# Nanobody recognition of a Thermoplasma PRC-barrel domain

The target was a PRC-barrel domain-containing protein from Thermoplasma, and the sequence used may represent just one domain of it. The binder was a nanobody, numbered here sequentially along its chain, as is the target.

Target sequence: MSSFEAYTIENLRGKYVYTNKGIFVGQVSDVILDFDNNVVHGLFIAKTNEKLVKDGDPISIPYNYVRSIGDIIILKSFPDLMHI

Starting nanobody: QVQLVESGGGLVQAGGSLRLSCAASGRTFSINIMGWFRQAPGKEREIVGAINWRLGSTYYADSVRGRVTISRDYAQNTVYLQMNSLKPEDTAVYYCAAVVNPWLVYARYEGQYDYWGQGTQVTVSS

Predicted starting complex, target first:
């Protein structure tokens, strides 16, 4: 952490996630941890924007795709193949 | 870069059980989801079920729910399909398939799968 505020699972839960182009993805439902590497593995989105993900199916956003976390979460990129 | 080989198919009487195996090789570290599909003669290939490799969660199609179980063996890079209470309608070629896209939690659509095995025949007689 580079600031006073630490991120907790509850602090991340419910945050709105947007692509790098400002398109709404969904809300964080849970956080997947990778204890072997001492990192957050991914952000679980139970219900996604149907324009980005076929049928609004759930996804797990790999944490290395997160650009910034504040009042909202902004991603570095979003894969094109999520509609199939 | 991922190869999948199914085994364990064969002839079984209705009401019987059968376990299929799918051995993965190559760049197995990239696998996110393993799935089983089947294709009966004259029909489209359909999903049977899938297991998220990392999370361990499973998905089953309604047509087989309660009769099949998917499990994995990390040490051998192998996924299993245990089928019980088999019916003649279960007669098909069964395919193992893998998804490498790490964003997917489960994959129910054929187009989401990147690698496919050659298939193994299961025949259920009355």
């Amino acid at each position: 952490m580079s600031s006073f505020e630490a991120y907790t699972i509850e602090n991340l839960r419910g945050k709105y996630v947007y692509t790098n182009k400002g398109i709404f993805v969904g809300q964080v439902s849970d956080v997947i941890l990778d204890f072997d590497n001492n990192v957050v593995h991914g952000l679980f989105i139970a219900k996604t924007n149907e324009k980005l993900v076929k049928d609004g199916d759930p996804i797990s956003i790999p944490y290395n795709y997160v650009r910034s976390i504040g009042d909202i979460i902004i991603l570095k990129s979003f894969p094109d193949l999520m509609h199939i | 870069q991922v190869q999948l080989v199914e085994s364990g198919g064969g002839l079984v009487q209705a009401g019987g059980s059968l376990r299929l195996s799918c051995a993965a090789s190559g760049r197995t570290f990239s696998i996110n989801i393993m799935g089983w599909f089947r294709q009966a003669p004259g029909k489209e290939r359909e999903i049977v079920g899938a297991i998220n490799w990392r999370l361990g969660s499973t998905y089953y199609a309604d047509s087989v729910r309660g009769r099949v179980t998917i499990s994995r063996d990390y040490a051998q890079n192998t996924v299993y399909l245990q089928m019980n209470s088999l019916k003649p309608e279960d007669t098909a070629v069964y395919y193992c398939a893998a998804v490498v896209n790490p964003w997917l939690v489960y994959a129910r659509y054929e187009g989401q799968y990147d690698y496919w095995g050659q298939g193994t025949q299961v025949t259920v007689s009355s």

The site on the target combined strand residues (Ile32, His41, Phe44, Ile59 to Pro62, Leu75), the helical Tyr65, a loop bearing Lys54, Asp55, Asp57 and Pro58, and the C-terminal stretch from Ser77 to Ile84. The nanobody met it through its CDR2 and CDR3 loops. All structures and binding effects described here were predicted by computation, not measured. Each round made one or two replacements in the best design so far and was judged against that design.

1. In CDR3, Tyr109 was changed to Pro. The tyrosine had rested against the target's Lys54 and hydrogen-bonded to its Asp55. Our calculations indicated that the replacement strongly disfavored complex formation, and the starting design was retained. No reliable bound arrangement emerged. Proline lacks both the reach and the hydroxyl of tyrosine, and its constraint on the backbone may also have distorted the loop.

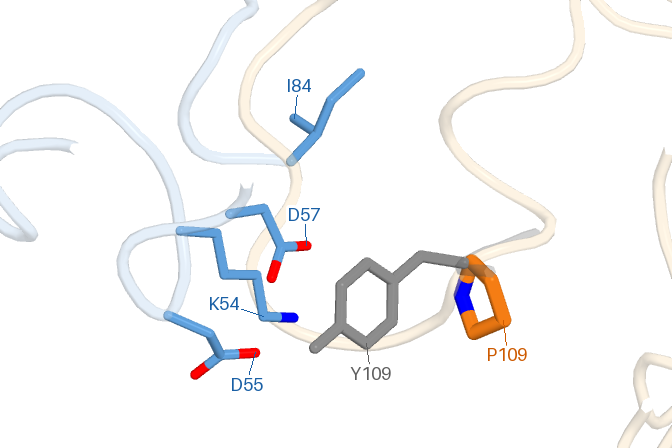
Tyr109 to Pro, overlaid on the earlier design's pose, with the old side chain in gray, the new one in orange and the target's Lys54, Asp55, Asp57 and Ile84 in blue. Throughout, dashed lines are the polar contacts of just the one model drawn; only those that persist from model to model count as bonds in the text.

2. Pro102 of CDR3, which lay against the target's Pro62, was changed to Phe. Predicted binding strength seemed about level with that of the starting design, which stayed in place. The phenylalanine only grazed the target's Ser60, so its larger hydrophobic surface apparently found little to cover.

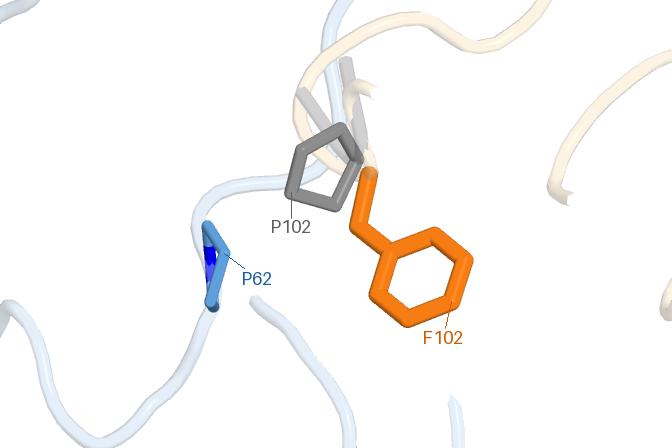
Pro102 to Phe, beside the target's Pro62.

3. Pro102 to Arg was combined with Tyr106 to Asp. These CDR3 residues had touched the target's Pro62 and Pro58, respectively. Due to the pair, the modelled interaction was severely undermined, and both were discarded. The complex could not be placed with confidence. An aspartate near the target's Asp57 might have been repelled, or the arginine poorly accommodated beside Pro62, but the two effects could not be separated.

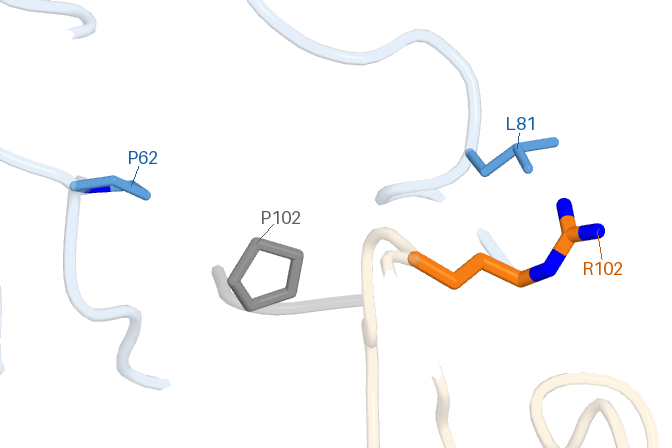
Pro102 to Arg, overlaid on the earlier design's pose, with the target's Pro62 and Leu81.

4. Asn101 of CDR3, which only brushed the target's Met82, was changed to Pro. The calculations indicated that this disfavored complex formation, and it was not adopted. The proline made no lasting contact, and the binder's Trp103 lost its packing against the target's Ile59. A second proline directly before Pro102 may have bent the loop enough to shift the tryptophan.

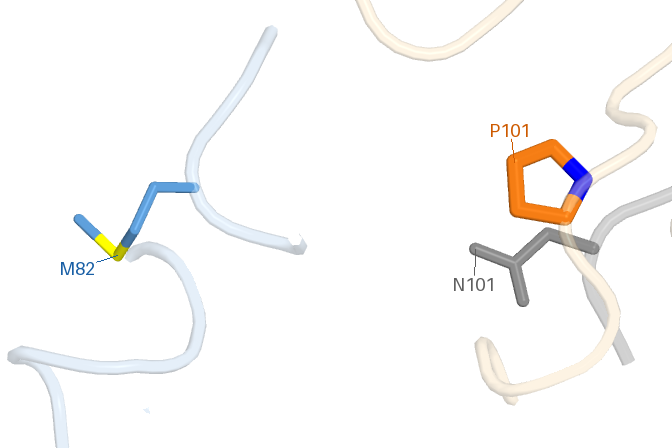
Asn101 to Pro, near the target's Met82.

5. Leu104 of CDR3, in contact with the target's Met82, was changed to Ile. Computed binding strength appeared higher than for the starting design, and this variant became the best design so far. The isoleucine had no persistent partner on the target, so direct contacts did not explain the gain. Its β-branched side chain possibly favored a useful backbone conformation next to Trp103.

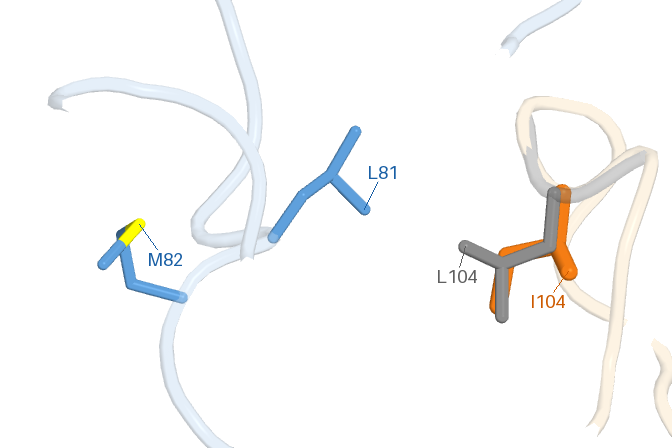
Leu104 to Ile, with the target's Leu81 and Met82.

6. Ile104 to Val was paired with Tyr109 to Gly. The isoleucine had stood clear of the target, whereas the tyrosine now touched the target's Lys54 and Ile84 and hydrogen-bonded to its Asp55. With these replacements the predicted interaction was greatly weakened, and neither was kept. Val104 just reached Ile84, Gly109 held nothing, and the binder's Arg108 lost its salt bridges to the target's Asp55 and Asp57. New contact between the binder's Val105 and the target's Pro58 did not compensate. Removal of the tyrosine was the likelier cause, although it was not tested alone.

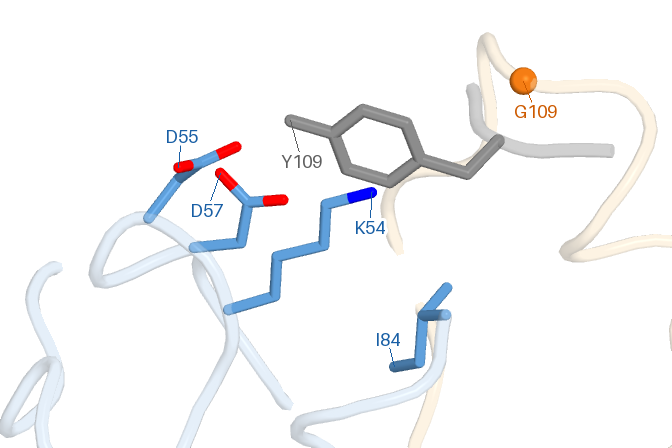
Tyr109 to Gly, with the target's Lys54, Asp55, Asp57 and Ile84.

7. Tyr109, with the same contacts to the target's Lys54, Asp55 and Ile84, was changed to Lys. Our calculations indicated that lysine disfavored association, so the tyrosine remained. The new positive charge lay close to that of the target's Lys54, and the binder's Arg108 again lost both salt bridges. Repulsion probably added to the cost of losing the ring, despite the aspartates nearby.

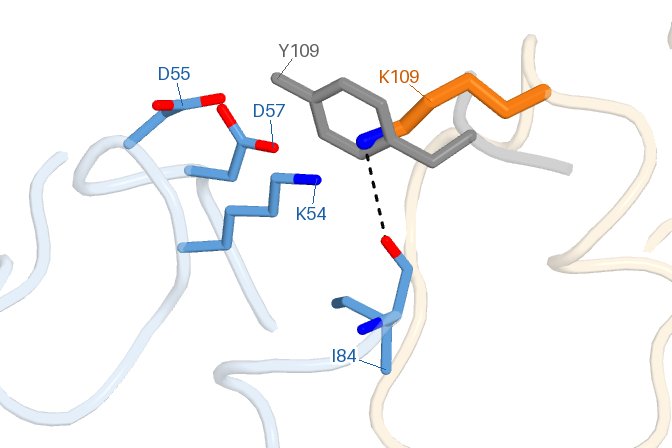
Tyr109 to Lys, with the target's Lys54, Asp55, Asp57 and Ile84.

8. Val105 to Ile was combined with Tyr109 to Phe. The valine had sat against the target's Phe44, Ile59 and Ser60, and the tyrosine against its Lys54, Asp55 and Ile84. Predicted binding strength seemed lower than for the best design so far, and the pair was set aside. Ile105 preserved the valine's contacts and added the target's Pro58. Phe109 still touched Lys54 and Ile84 but could not hydrogen-bond to Asp55. This suggested a role for the hydroxyl, though crowding by the isoleucine could not be excluded.

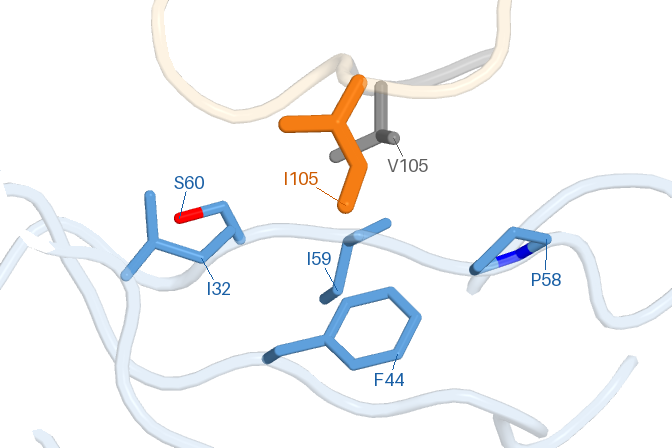
Val105 to Ile, with the target's Ile32, Phe44, Pro58, Ile59 and Ser60.

9. In CDR2, Arg54 was changed to Ile. The arginine had both leaned on and hydrogen-bonded to the target's His41. The modelled interaction was essentially undisturbed, and arginine was retained. Isoleucine lay against the target's Asp34 and His41, while the binder's Pro102 gained a backbone hydrogen bond to His41 and its Val105 reached the target's Pro58. These contacts may have offset the lost side-chain hydrogen bond.

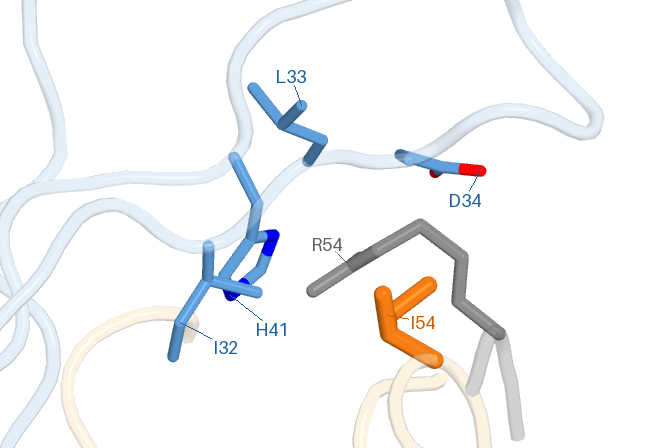
Arg54 to Ile, with the target's Ile32, Leu33, Asp34 and His41.

10. Arg54 to Lys was combined with Tyr109 to Gly, altering the partner of the target's His41 and that of its Lys54, Asp55 and Ile84. The calculations indicated that the pair strongly disfavored complex formation, and it was dropped. Neither new residue maintained contact with the target. The resemblance to round 6 pointed toward the glycine, but the lysine's failure to engage His41 may have contributed.

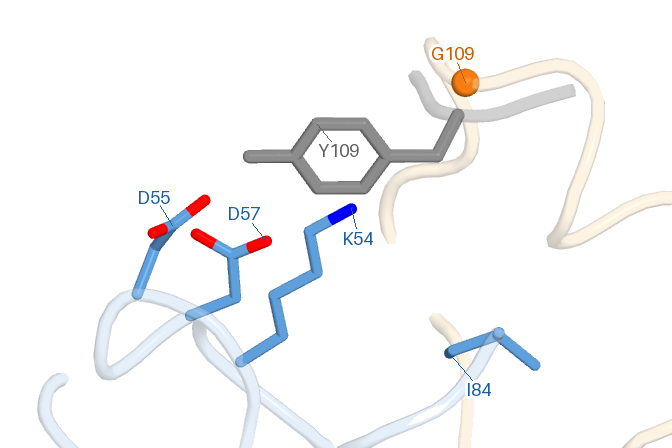
Tyr109 to Gly, shown with the target's Lys54, Asp55, Asp57 and Ile84.

11. Ala107 of CDR3, which had no consistent contact with the target, was changed to Gly. Computed binding strength appeared higher, and the glycine joined Ile104 in the best design so far. It made no contact itself, but the binder's Val105 now packed against the target's Pro58, and its Tyr106 against the target's Asp57. The backbone freedom of glycine plausibly let these neighbors settle closer.

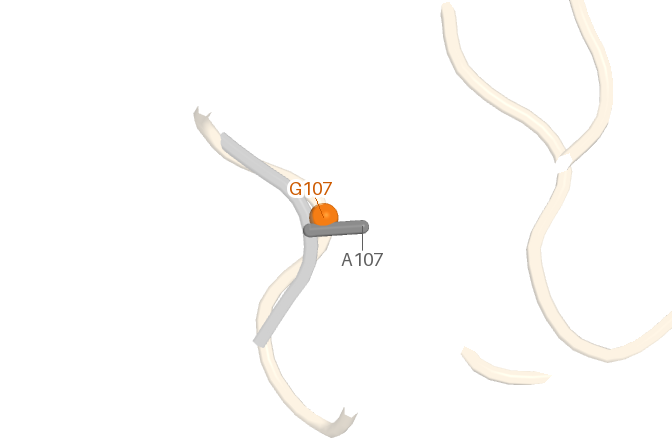
Ala107 to Gly, with no target residue close enough to be drawn.

12. Asn32 of CDR1, also without a regular partner on the target, was changed to Tyr. Due to this replacement, the predicted interaction was undermined, and asparagine was kept. The ring reached the target's His41, but the binder's Arg54 ceased to pack there. The binder's Trp103 and Tyr106 also lost contact with the target's Leu75 and Asp57, respectively. The added bulk seemed to have displaced more useful contacts than it supplied.

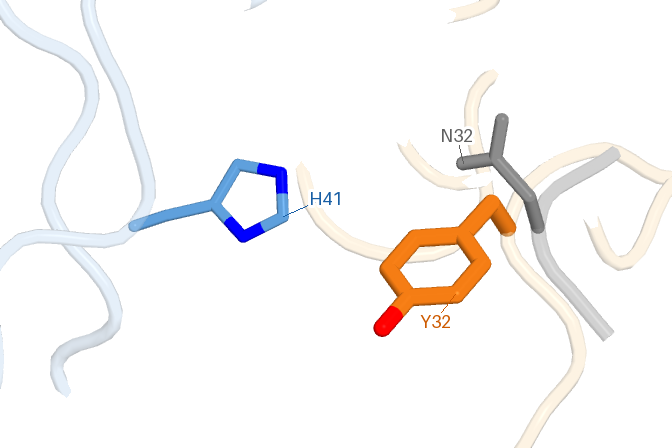
Asn32 to Tyr, beside the target's His41.

13. Arg54 to Val and Leu55 to Met were made together in CDR2, where the original residues touched the target's His41 and Ile32, respectively. Our calculations indicated that the pair was roughly neutral toward complex formation, and it was not carried forward. Valine still met His41, and methionine extended from Ile32 to the target's Phe44. This edge of the site apparently accepted other aliphatic side chains without rewarding them.

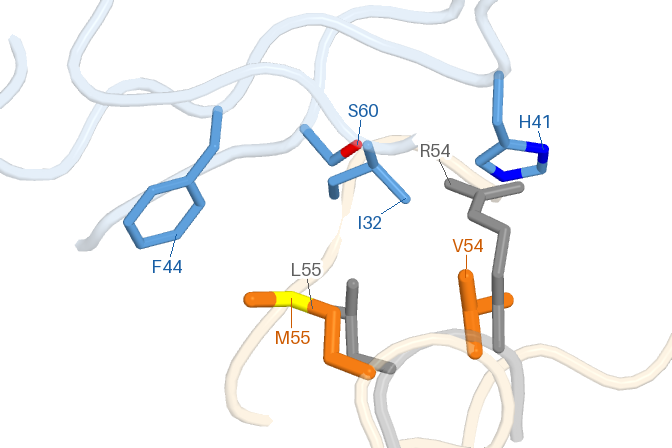
Arg54 to Val and Leu55 to Met, with the target's Ile32, His41, Phe44 and Ser60.

14. Tyr109, still engaging the target's Lys54, Asp55 and Ile84, was changed to Ile. Predicted binding strength seemed lower than for the best design so far, which was left unchanged. Isoleucine preserved only the contact with Lys54. Hydrophobicity alone appeared insufficient, since the shorter side chain neither reached Ile84 nor offered a hydrogen bond to Asp55.

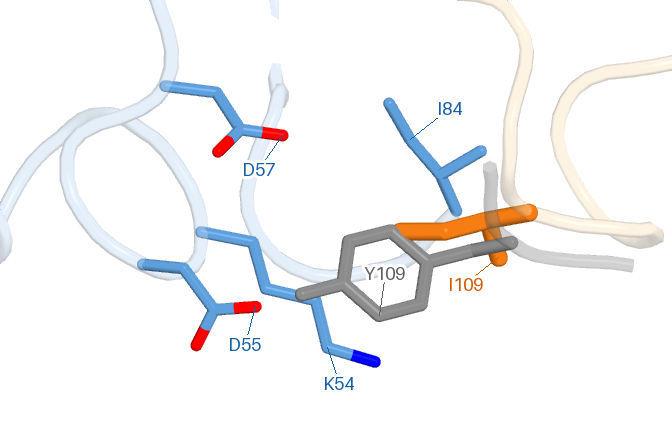
Tyr109 to Ile, with the target's Lys54, Asp55, Asp57 and Ile84.

15. Tyr106 to Arg was combined with Gln112 to Gly in CDR3. The tyrosine had covered the target's Asp57 and Pro58, and the glutamine had touched its Ile84. Due to the pair, the modelled interaction was reinforced, and both entered the best design so far. Arg106 formed a salt bridge with Asp57 while still lying against Pro58, and Gly112 only skimmed Ile84. Charge complementarity offered a natural explanation, consistent with the aspartate variant of round 3, but the glycine's share remained unknown.

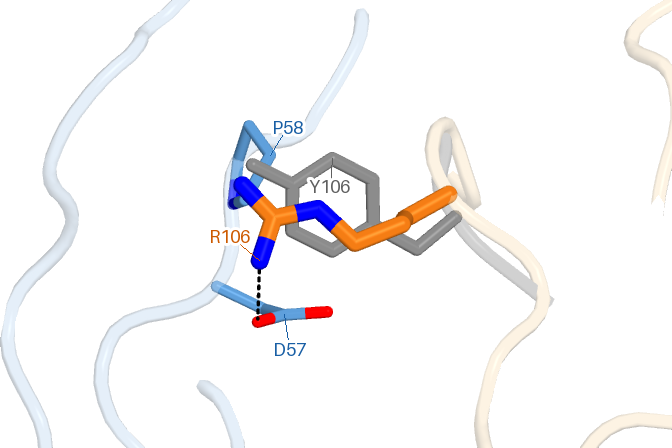
Tyr106 to Arg, with the target's Asp57 and Pro58.

16. Arg54, which packed against and hydrogen-bonded to the target's His41, was changed to Tyr. The calculations indicated that this strongly disfavored complex formation, and it was rejected. No dependable model of the complex resulted. Because isoleucine and valine had been tolerated here, loss of charge was an unlikely explanation; the broad, rigid ring may have fitted poorly beside His41.

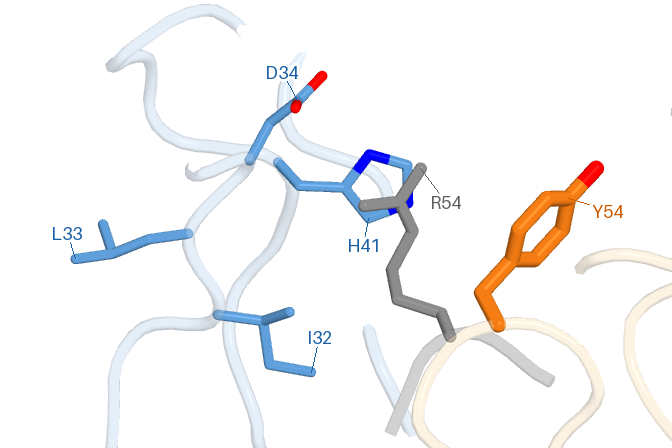
Arg54 to Tyr, overlaid on the earlier design's pose, with the target's Ile32, Leu33, Asp34 and His41.

17. Trp103 of CDR3 was changed to Gln. The tryptophan had nestled among the target's Ile59, Ile61, Pro62, Tyr65, Leu75, Phe78, Pro79 and Leu81, with a backbone-to-backbone hydrogen bond to its Ser60. Predicted binding strength seemed far lower, and tryptophan was retained. The variant had no well-defined bound position. A smaller, polar side chain presumably could not fill this hydrophobic pocket, even though the backbone groups remained available.

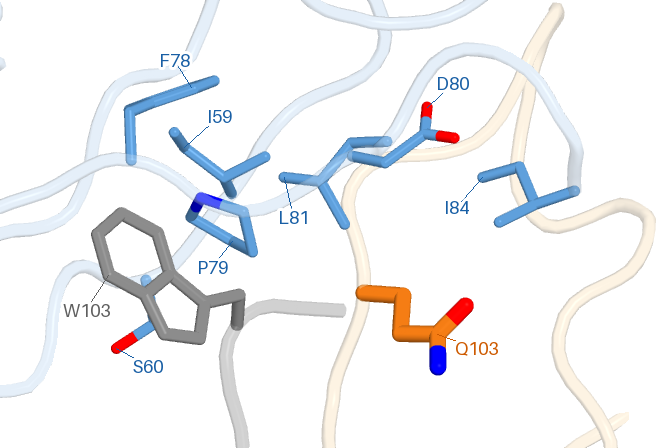
Trp103 to Gln, overlaid on the earlier design's pose, with the target's Ile59, Ser60, Phe78, Pro79, Asp80, Leu81 and Ile84.

18. Arg54 to Leu was combined with Gly112 to Trp. The arginine had packed against and hydrogen-bonded to the target's His41, while the glycine scarcely met its Ile84. The computed interaction was largely undisturbed, and neither replacement was taken up. Leucine touched His41 without the hydrogen bond. Trp112 lay against the target's Val53, Asp57 and Leu81 and hydrogen-bonded to the backbone of Leu81, a residue that the binder's Ile104 now also touched. However, the binder's Trp103 lost Leu81 and its Tyr109 lost Ile84, so gains and losses may have cancelled.

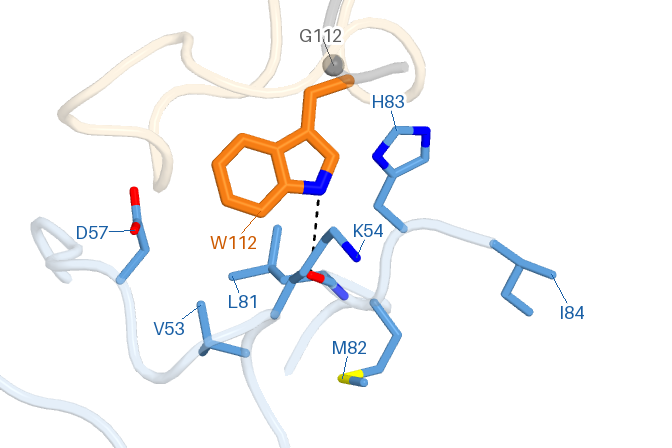
Gly112 to Trp, with the target's Val53, Lys54, Asp57, Leu81, Met82, His83 and Ile84.

The best design overall was that of round 15, carrying Leu104 to Ile, Tyr106 to Arg, Ala107 to Gly and Gln112 to Gly, all in CDR3. Its interface was modelled with confidence, and it was predicted to bind far better than the starting nanobody.

Final nanobody: QVQLVESGGGLVQAGGSLRLSCAASGRTFSINIMGWFRQAPGKEREIVGAINWRLGSTYYADSVRGRVTISRDYAQNTVYLQMNSLKPEDTAVYYCAAVVNPWIVRGRYEGGYDYWGQGTQVTVSS

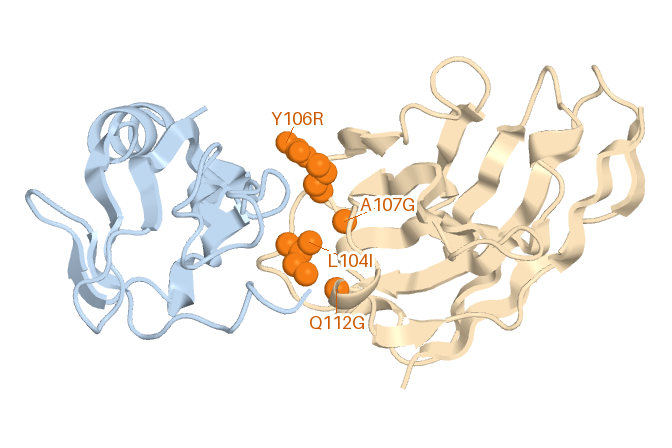
The whole final complex, with the target in pale blue, the binder in pale orange and the side chains that differ from the start as orange spheres.

The predictions favored a binder anchored by Trp103 in the target's hydrophobic pocket, its backbone paired with the target's Ser60 and flanked by Val105 over the target's Phe44 and Pro58 to Ser60. At the charged loop they favored arginines at binder positions 106 and 108, both bridging to the target's Asp57, and tyrosine at 109, whose ring met the target's Lys54 and Ile84 while its hydroxyl could bond to Asp55. Isoleucine at 104 and glycine at 107 were preferred, probably for their influence on loop shape. The binder's Arg54, Leu55 and Pro102 covered the target's His41, Ile32 and Pro62 and allowed some nonpolar substitution, while a large side chain at 112 brought no evident advantage.

The predictions argued against glutamine at binder position 103, every tested departure from Tyr109, proline at 101, tyrosine at 32 or 54, and the combination of Arg102 with Asp106. Added contact was not enough in itself: the favored designs preserved the tryptophan anchor and matched the polar groups of the target's charged loop.